The target was a YopX protein domain-containing protein from Campylobacter.

Target sequence: MKLSDFDFRVWDGKKYINNIKGGVYIHKINDHIKCLNRNQDCYDYEFELDDLDNSNLEIELFTGLYDKNGKKIYEGDIVSYITFQGTTLFYFVTINKDINIFEIFRIANLEKFELYNRTENDRFSLYLFSKINDMKDIEVIGNIHNKAELLEVKEQK

Starting minibinder sequence: GKTEEEKEVDEFEKEALKPVKIAHDMAALTSDLEIKKLLYDLVETSLNIVMKIVAELERRAERRRRQ

Predicted structure:
């Protein structure tokens, strides 16, 4: 994977922090990884990085796929899909950590975040789903951490 | 880029995957779990066959390009 194809977002337990003042730095030293932020209390000519509270940080990886609006699809996203008959279905994007592939799971109930039967939902990697379904029928409508936005889609019915 | 033959293989793949997409959508909308499982088996089998055909057609296009 080229660095230009790599992207991620960070959840701190309360919000995504990609655009916080001072930025987010991923620092790898030996076998350790930390998220750091530029110190806002030093003089302008000094560059110093402070530890973020890493106890609740979650990294969500870019899948390499874009929805119909050109929006990046990340691990943890919830997407809508329109079938050939015009029915809207909802899917959850995640990583199978045992084999390191992106997968999708059909959502049976958006409000309760209930997935469809695991056997039926576990048949497709995100790659295979993207081969058989037009990405132009796919739209990011929310993610696992911002579930309140999903209620707006339901209210339109 | 691609030769005319390579573009024709891409168009074949696109057309051949349309029935696979229909089967997938039918499986997703079917409430009978036994029928749903059979429809997903159809999707998996047909996709595998389509991808094998595409791979063979791509090999033939590459061989002709080198000639």
């Amino acid at each position: 994977m080229k660095l230009s194809d790599f992207d991620f977002r960070v959840w701190d337990g309360k919000k995504y922090i990609n655009n916080i003042k001072g930025g987010v730095y991923i620092h790898k030293i030996n076998d350790h990884i930390k998220c750091l932020n530029r110190n806002q209390d030093c003089y302008d000519y000094e560059f110093e990085l402070d530890d973020l509270d890493n106890s609740n940080l979650e990294i969500e990886l870019f899948t390499g796929l874009y929805d119909k609006n050109g929006k990046k699809i990340y691990e943890g996203d919830i997407v809508s899909y329109i079938t050939f008959q015009g029915t809207t279905l909802f899917y959850f994007v995640t990583i199978n950590k045992d084999i390191n592939i992106f997968e999708i799971f059909r959502i049976a109930n958006l409000e309760k975040f209930e997935l469809y039967n695991r056997t039926e939902n576990d048949r497709f990697s995100l790659y295979l789903f993207s081969k058989i379904n037009d990405m132009k029928d796919i739209e990011v409508i929310g993610n696992i951490h911002n579930k309140a936005e999903l209620l707006e889609v339901k209210e339109q019915k | 880029g691609k030769t005319e033959e390579e573009k024709e293989v891409d168009e074949f793949e696109k057309e051949a995957l349309k029935p696979v997409k229909i089967a997938h959508d039918m499986a997703a909308l079917t409430s009978d779990l036994e029928i749903k499982k059979l429809l997903y088996d159809l999707v998996e089998t047909s996709l595998n066959i389509v991808m094998k055909i595409v791979a063979e057609l791509e090999r033939r296009a590459e061989r002709r390009r080198r000639q």

All structures and changes in binding described here were predicted by computer, not measured in the laboratory.

The first step, K21E, was checked in silico and looked like a downgrade from the starting design. K21, on the binder's first helix, had formed a hydrogen bond with target Y81, and the variant could not be placed on the target with confidence. Lysine donates hydrogen bonds, whereas a charged glutamate only accepts them, so the loss of the donor or the reversal of charge may have been responsible.

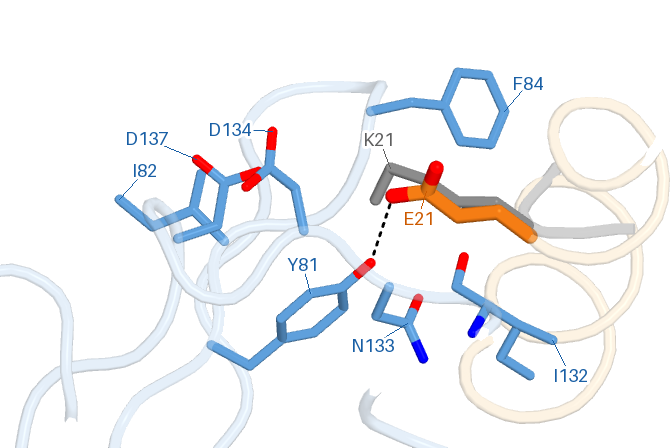
K21E, with the old side chain in gray, the new one in orange, and target residues including Y81, F84 and N133 in blue. In every panel, a dashed line is a polar contact in that particular model; a bond that most other predictions lack is treated as absent in the text.

Carrying E44D, the binder formed a weaker predicted interaction than the best design so far, still the starting sequence. E44, on its second helix, had no steady partner on the target, and the aspartate variant gave no reliable complex. The substitution kept the charge and removed only a methylene group. The contacts did not explain the result, although aspartate's lower tendency to form a helix may have mattered.

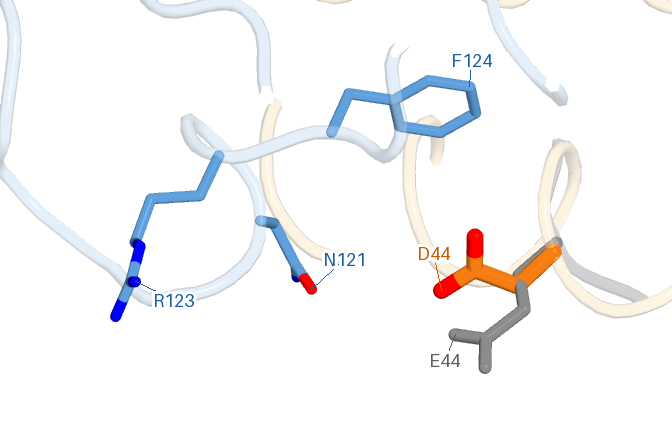
E44D beside target N121, R123 and F124.

In silico, the E13Y variant's affinity declined relative to the best design so far. E13, on the binder's first helix, had formed a salt bridge with target K131; with tyrosine there, the binding arrangement became uncertain. A neutral aromatic ring can lie against a lysine, but it cannot supply the opposite charge that this site seemed to favor.

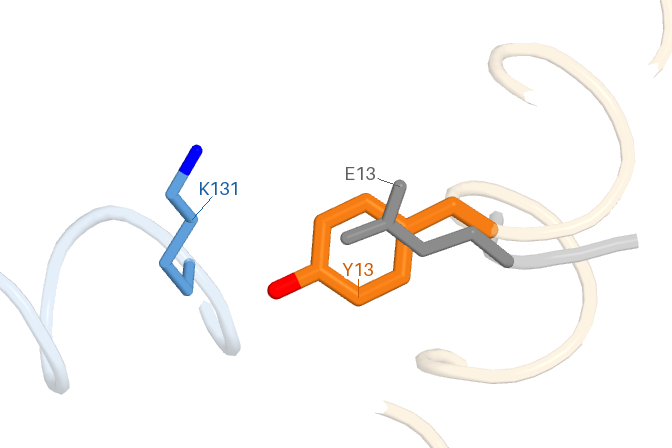
E13Y with target K131.

Taken alone, V43I was predicted to make the binder hold the target less tightly than the best design so far. V43, on the second helix, had rested against target F124, and no dependable placement emerged for the variant. Both side chains are nonpolar and branched at the beta carbon, so the result suggested little room for isoleucine's extra carbon.

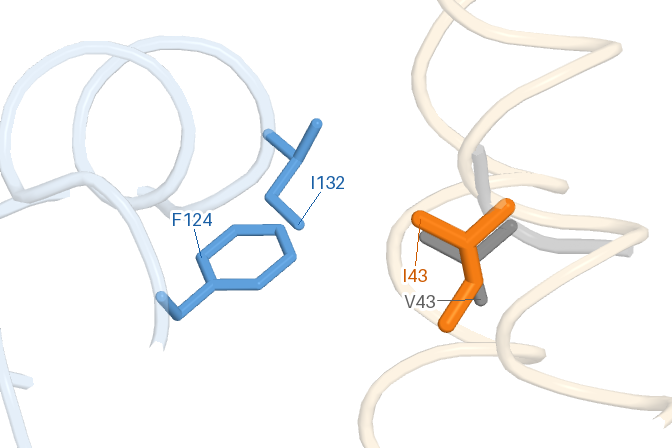
V43I with target F124 and I132.

With A28S present, the binder's hold on the target was expected to loosen. A28, on the first helix, had made a hydrogen bond to target R106 through its backbone. Serine has the same backbone, yet the variant yielded no trustworthy complex. The added hydroxyl may have been awkward to accommodate so near the target, or serine may have supported the helix less well.

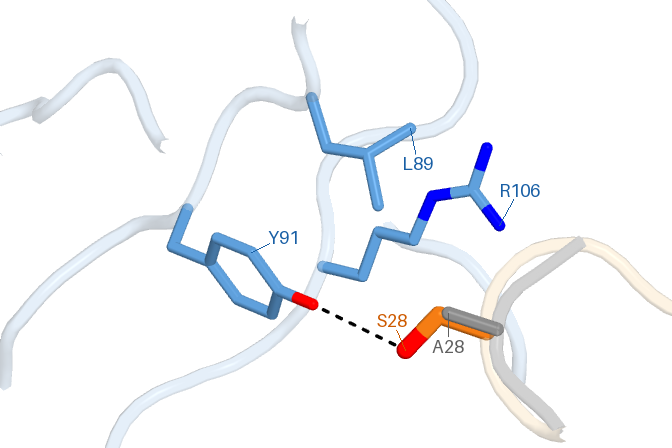
A28S near target L89, Y91 and R106.

E13V, checked in silico, looked like a downgrade. Valine could not reproduce the salt bridge between binder E13 and target K131, and the variant's position on the target was left unresolved. A large aromatic residue and a small aliphatic one had now both fallen short here, which pointed to the missing negative charge as a shared cause.

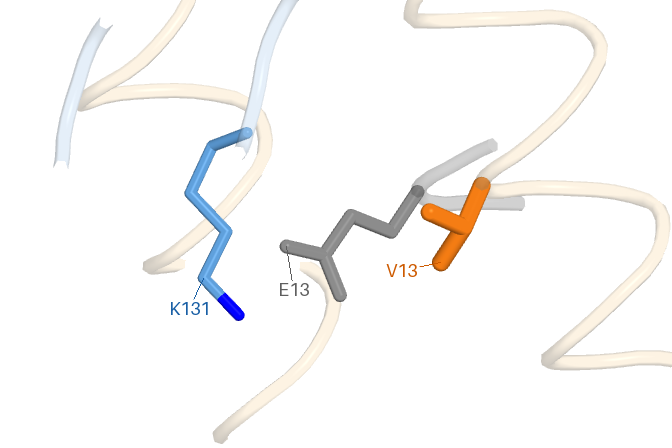
E13V with target K131.

Carrying D25L, the binder made a weaker modelled interaction than the best design so far. D25, on the first helix, had nestled against target Y81, T83 and F84 while forming hydrogen bonds to Y81 and the backbone of F84. The variant had no well-defined binding mode. Leucine resembles aspartate in its branching but has no polar side-chain atoms, so shape alone was apparently insufficient.

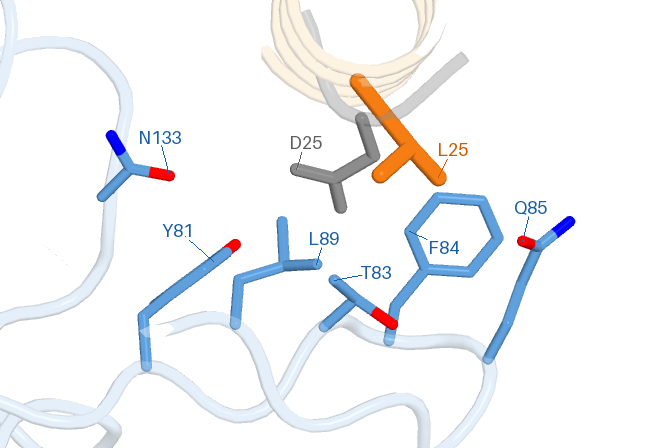
D25L among target residues including Y81, T83 and F84.

The computed affinity of the Y40H variant fell below that of the best design so far. Y40, on the binder's second helix, had leaned on target F124, and the new contacts could not be reliably assigned. Histidine retained an aromatic ring, but a smaller and more polar one that probably covered the phenylalanine less well.

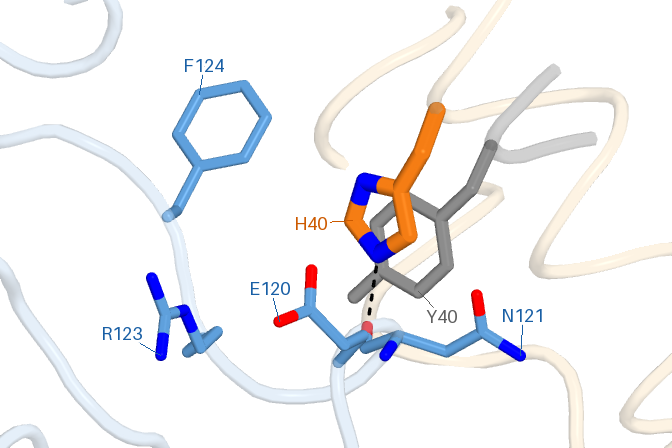
Y40H beside target E120, N121, R123 and F124.

On its own, D25W gave a variant expected to bind far less tightly than the best design so far, and no convincing complex was obtained. Like leucine, tryptophan lacked the carboxylate through which binder D25 had engaged target Y81 and the F84 backbone. Its bulk may also have crowded a site fitted to a short side chain, which would account for the larger loss.

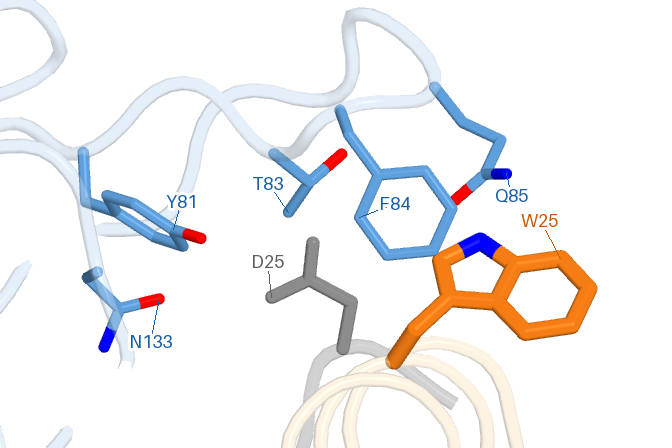
D25W among target residues including Y81, T83 and F84.

With K36A in place, the binder's predicted grip stayed about the same. K36, on the second helix, had touched target Y116 while bringing its positive charge close to that of target R106. Alanine only grazed target R118, against which binder L33 now also settled. Relief of repulsion may have been offset by the lost contact with Y116. The substitution was not kept, and the starting sequence remained the best design so far.

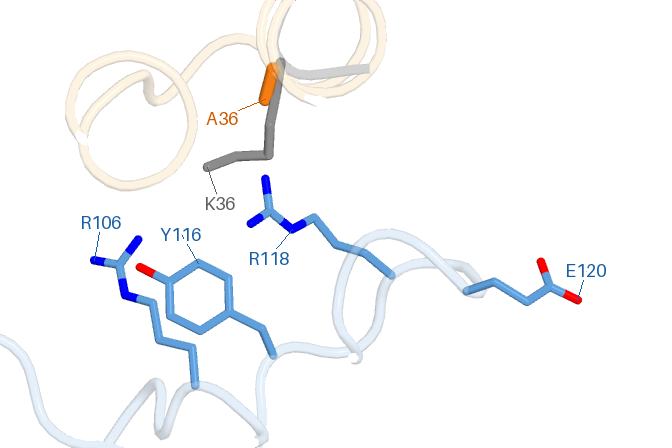
K36A with target R106, Y116, R118 and E120.

A27H was checked in silico and looked like an upgrade. A27, on the binder's first helix, had made no lasting contact. Histidine reached a target loop, forming a hydrogen bond to the backbone of N121 and lying against F124. Its ring, both flat and polar, plausibly suited a spot where an exposed backbone adjoined an aromatic side chain.

Elsewhere, binder L17 met target K131, and binder K21 gained contact with target F84 and a hydrogen bond to the backbone of I82. Binder K36 no longer sat close to target R106, while binder L47 lost touch with target I132. A27H was carried forward.

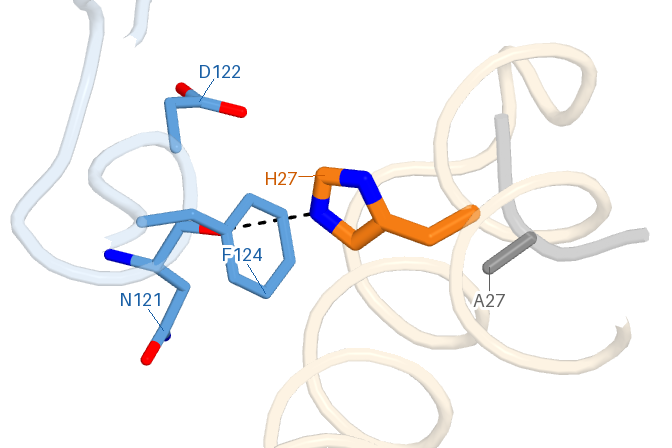
A27H beside target N121, D122 and F124.

Carrying M51W in addition, the binder formed a weaker predicted interaction than the best design so far. M51, on the second helix, had lain against target K131; tryptophan met target Y127 instead. On the binder's other helix, L17 lost target K131, K21 lost its bond to the target I82 backbone, and H24 exchanged packing against target Y81 for F129. The large ring seemed to shift the wider fit, and methionine was retained.

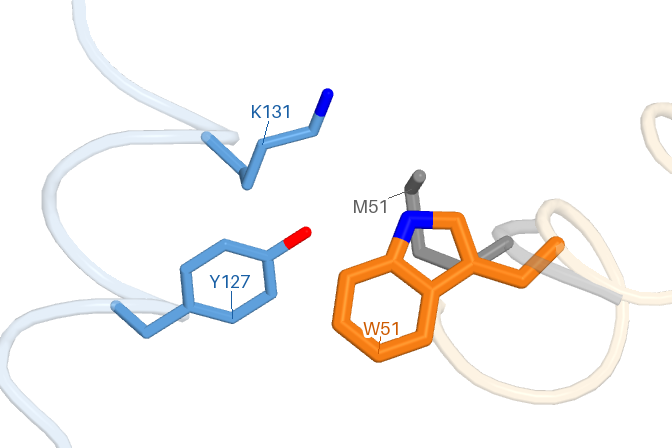
M51W with target Y127 and K131.

In silico, the Y40L variant's affinity dropped far below that of the best design so far. In the A27H background, binder Y40 had pressed against target N121 and F124 and formed a hydrogen bond to the backbone of R123. The leucine variant could not be positioned reliably. It kept a hydrophobic side chain but gave up both the flat ring and the hydroxyl, either of which may have been needed along this loop.

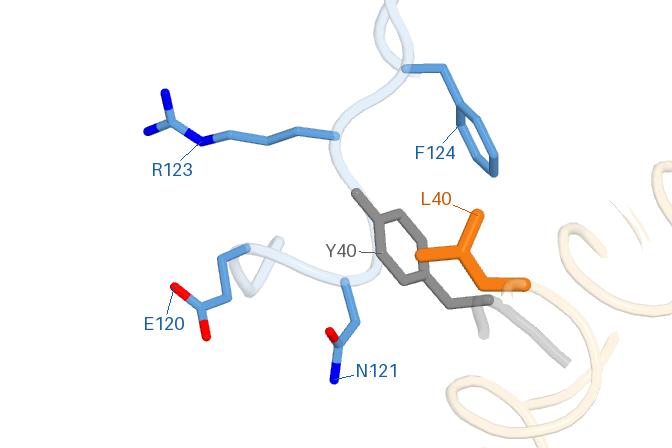
Y40L beside target E120, N121, R123 and F124.

Taken as the only new substitution, H24F was predicted to give tighter binding than the best design so far. H24, on the binder's first helix, had formed hydrogen bonds with target Y81 and Y91 while sitting among Y81, F124, L128 and I132. Phenylalanine gave up those bonds, kept the packing and extended it to target Y91, I104 and F129, although binder D25 no longer rested on target F84.

The pocket was lined with aromatic and aliphatic side chains. Burying a polar ring costs its interactions with water, and histidine's hydrogen bonds were probably worth less than a fuller nonpolar fit. H24F was carried forward with A27H.

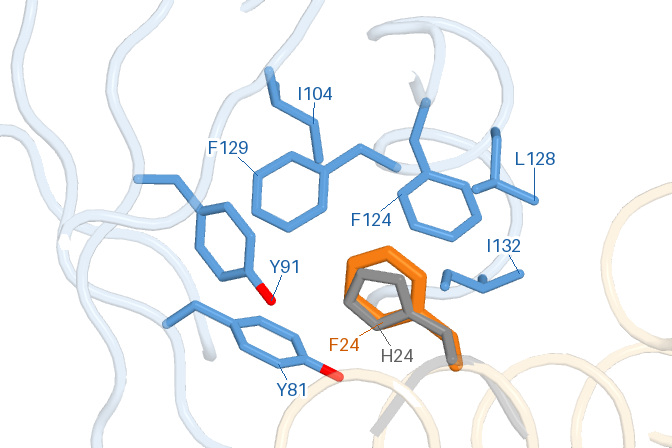
H24F among target Y81, Y91, I104, F124, L128, F129 and I132.

Once H27P was present, the binder's hold was expected to loosen greatly. Binder H27 had bonded to the backbone of target N121 and touched D122 and F124; with proline, no credible complex emerged. Besides removing the imidazole ring, proline lacks the amide hydrogen needed within a helix, so it may have distorted the segment bearing binder F24 and D25. Histidine stayed.

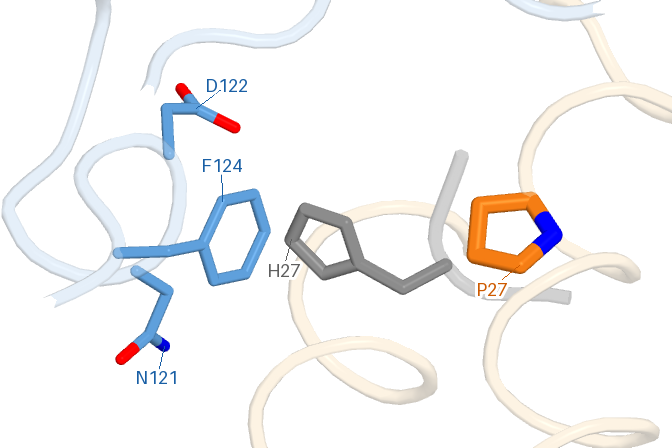
H27P beside target N121, D122 and F124.

Checked in silico, Y40I looked like a downgrade from the best design so far. Isoleucine preserved the contacts with target N121 and F124, and binder D25 regained its packing against target F84. However, the hydrogen bonds from binder Y40 to the backbone of target E120 and R123 were gone. Together with the histidine and leucine variants, this suggested that the loop favored a hydroxyl held at the far end of a long ring. Tyrosine was kept.

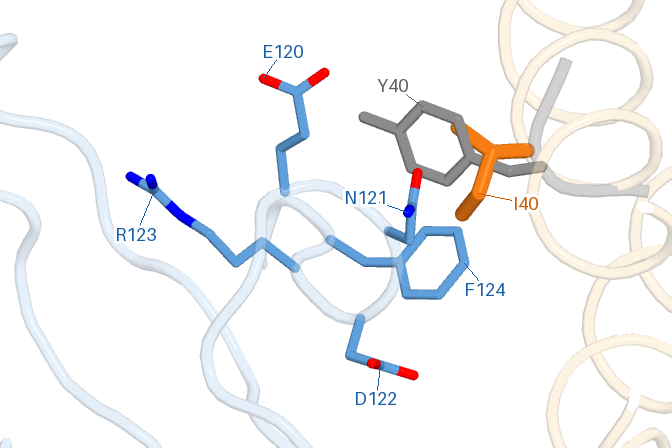
Y40I beside target residues E120 through F124.

Carrying E44I, the binder formed a modelled interaction that roughly matched that of the best design so far. In this background, binder E44 had only brushed target R123 and F124. Isoleucine made similarly faint contact with target F124 and L128, while binder K21 lost its packing against target F84. The charge at position 44 thus seemed dispensable here, although the shorter aspartate had fared poorly in the starting design. The substitution was not adopted.

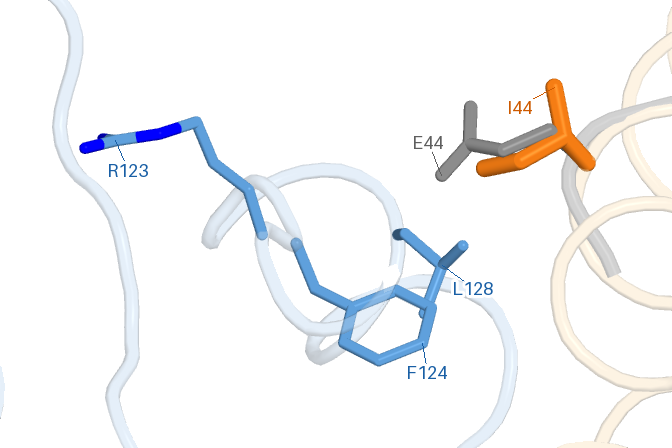
E44I with target R123, F124 and L128.

The H27N variant's computed affinity declined sharply relative to the best design so far, and its placement on the target was uncertain. Asparagine could in principle have replaced the hydrogen bond from binder H27 to the target N121 backbone, but it offered no ring to lay against D122 and F124. Lost contacts alone did not explain so large a drop, since alanine had been tolerated here; asparagine's poor helix propensity may have contributed. Histidine was again retained.

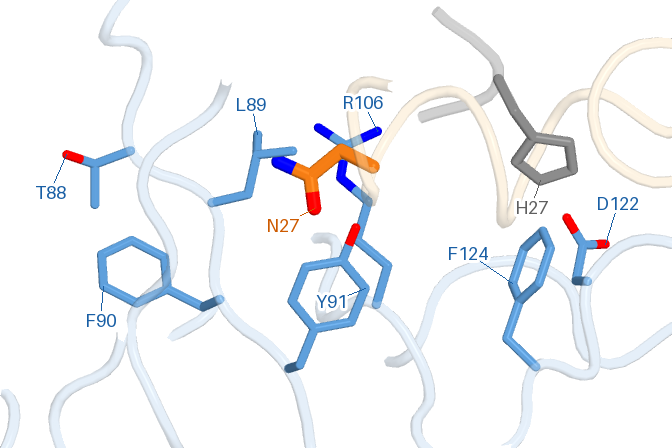
H27N laid onto the earlier design's pose, with target residues including Y91, R106, D122 and F124.

Taken by itself, the L47F step gave a variant predicted to bind more tightly than the best design so far. L47, on the binder's second helix, had contacted Y127 and L128 in a target helix. Phenylalanine kept both and also reached K131 and I132, a turn farther along. Binder H27 lost its contact with target D122, and binder K36 lost a salt bridge to the same residue, but the broader nonpolar coverage apparently outweighed these losses. L47F was kept.

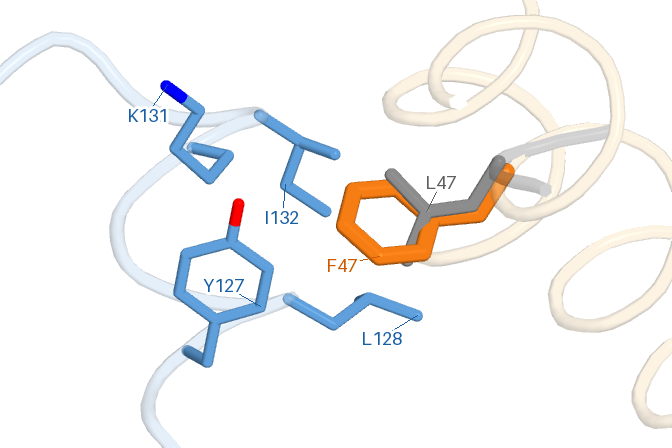
L47F with target Y127, L128, K131 and I132.

The best design overall was H24F+A27H+L47F, which ranked far above the starting design in predicted binding and had a confidently modelled interface.

Final sequence: GKTEEEKEVDEFEKEALKPVKIAFDMHALTSDLEIKKLLYDLVETSFNIVMKIVAELERRAERRRRQ

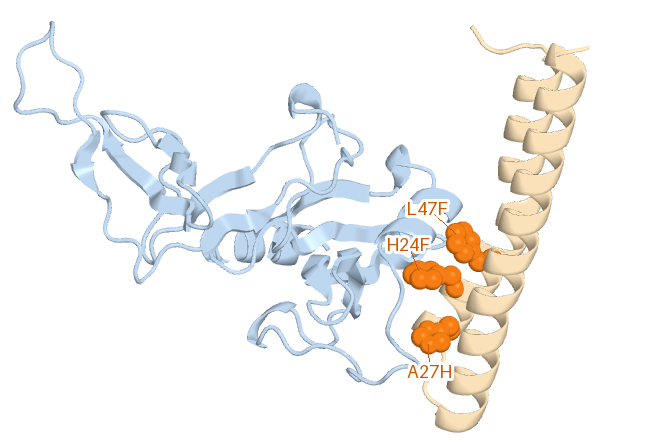
The whole final complex, with the target in pale blue, the binder in pale orange and the side chains of H24F+A27H+L47F as orange spheres.

The predictions favored a binder that laid two helices over the target's hydrophobic patch around F124, L128 and I132. Phenylalanine was preferred at binder position 24, in the pocket extending to target Y81, Y91, I104 and F129, and at position 47, along the target helix. Binder position 43 did better with valine than with the slightly larger isoleucine.

Around this core, the predictions favored polar side chains able to bond to the backbone of target loops: aspartate at binder position 25 for target F84, histidine at 27 for target N121, and tyrosine at 40 for target E120 and R123. Both of those rings also lay against target F124. Glutamate was preferred at binder position 13, opposite target K131, lysine at 21, beside target Y81, and a small alanine at 28, near target R106.

The predictions argued against trading these polar anchors for nonpolar side chains, reversing the charge at binder position 21, placing tryptophan at 25 or 51, and introducing poor helix formers such as proline or asparagine at 27 and aspartate at 44. Alanine at 36 and isoleucine at 44 made little difference. Added size was favored where it reached more of the target's surface while leaving the backbone hydrogen bonds around it in place.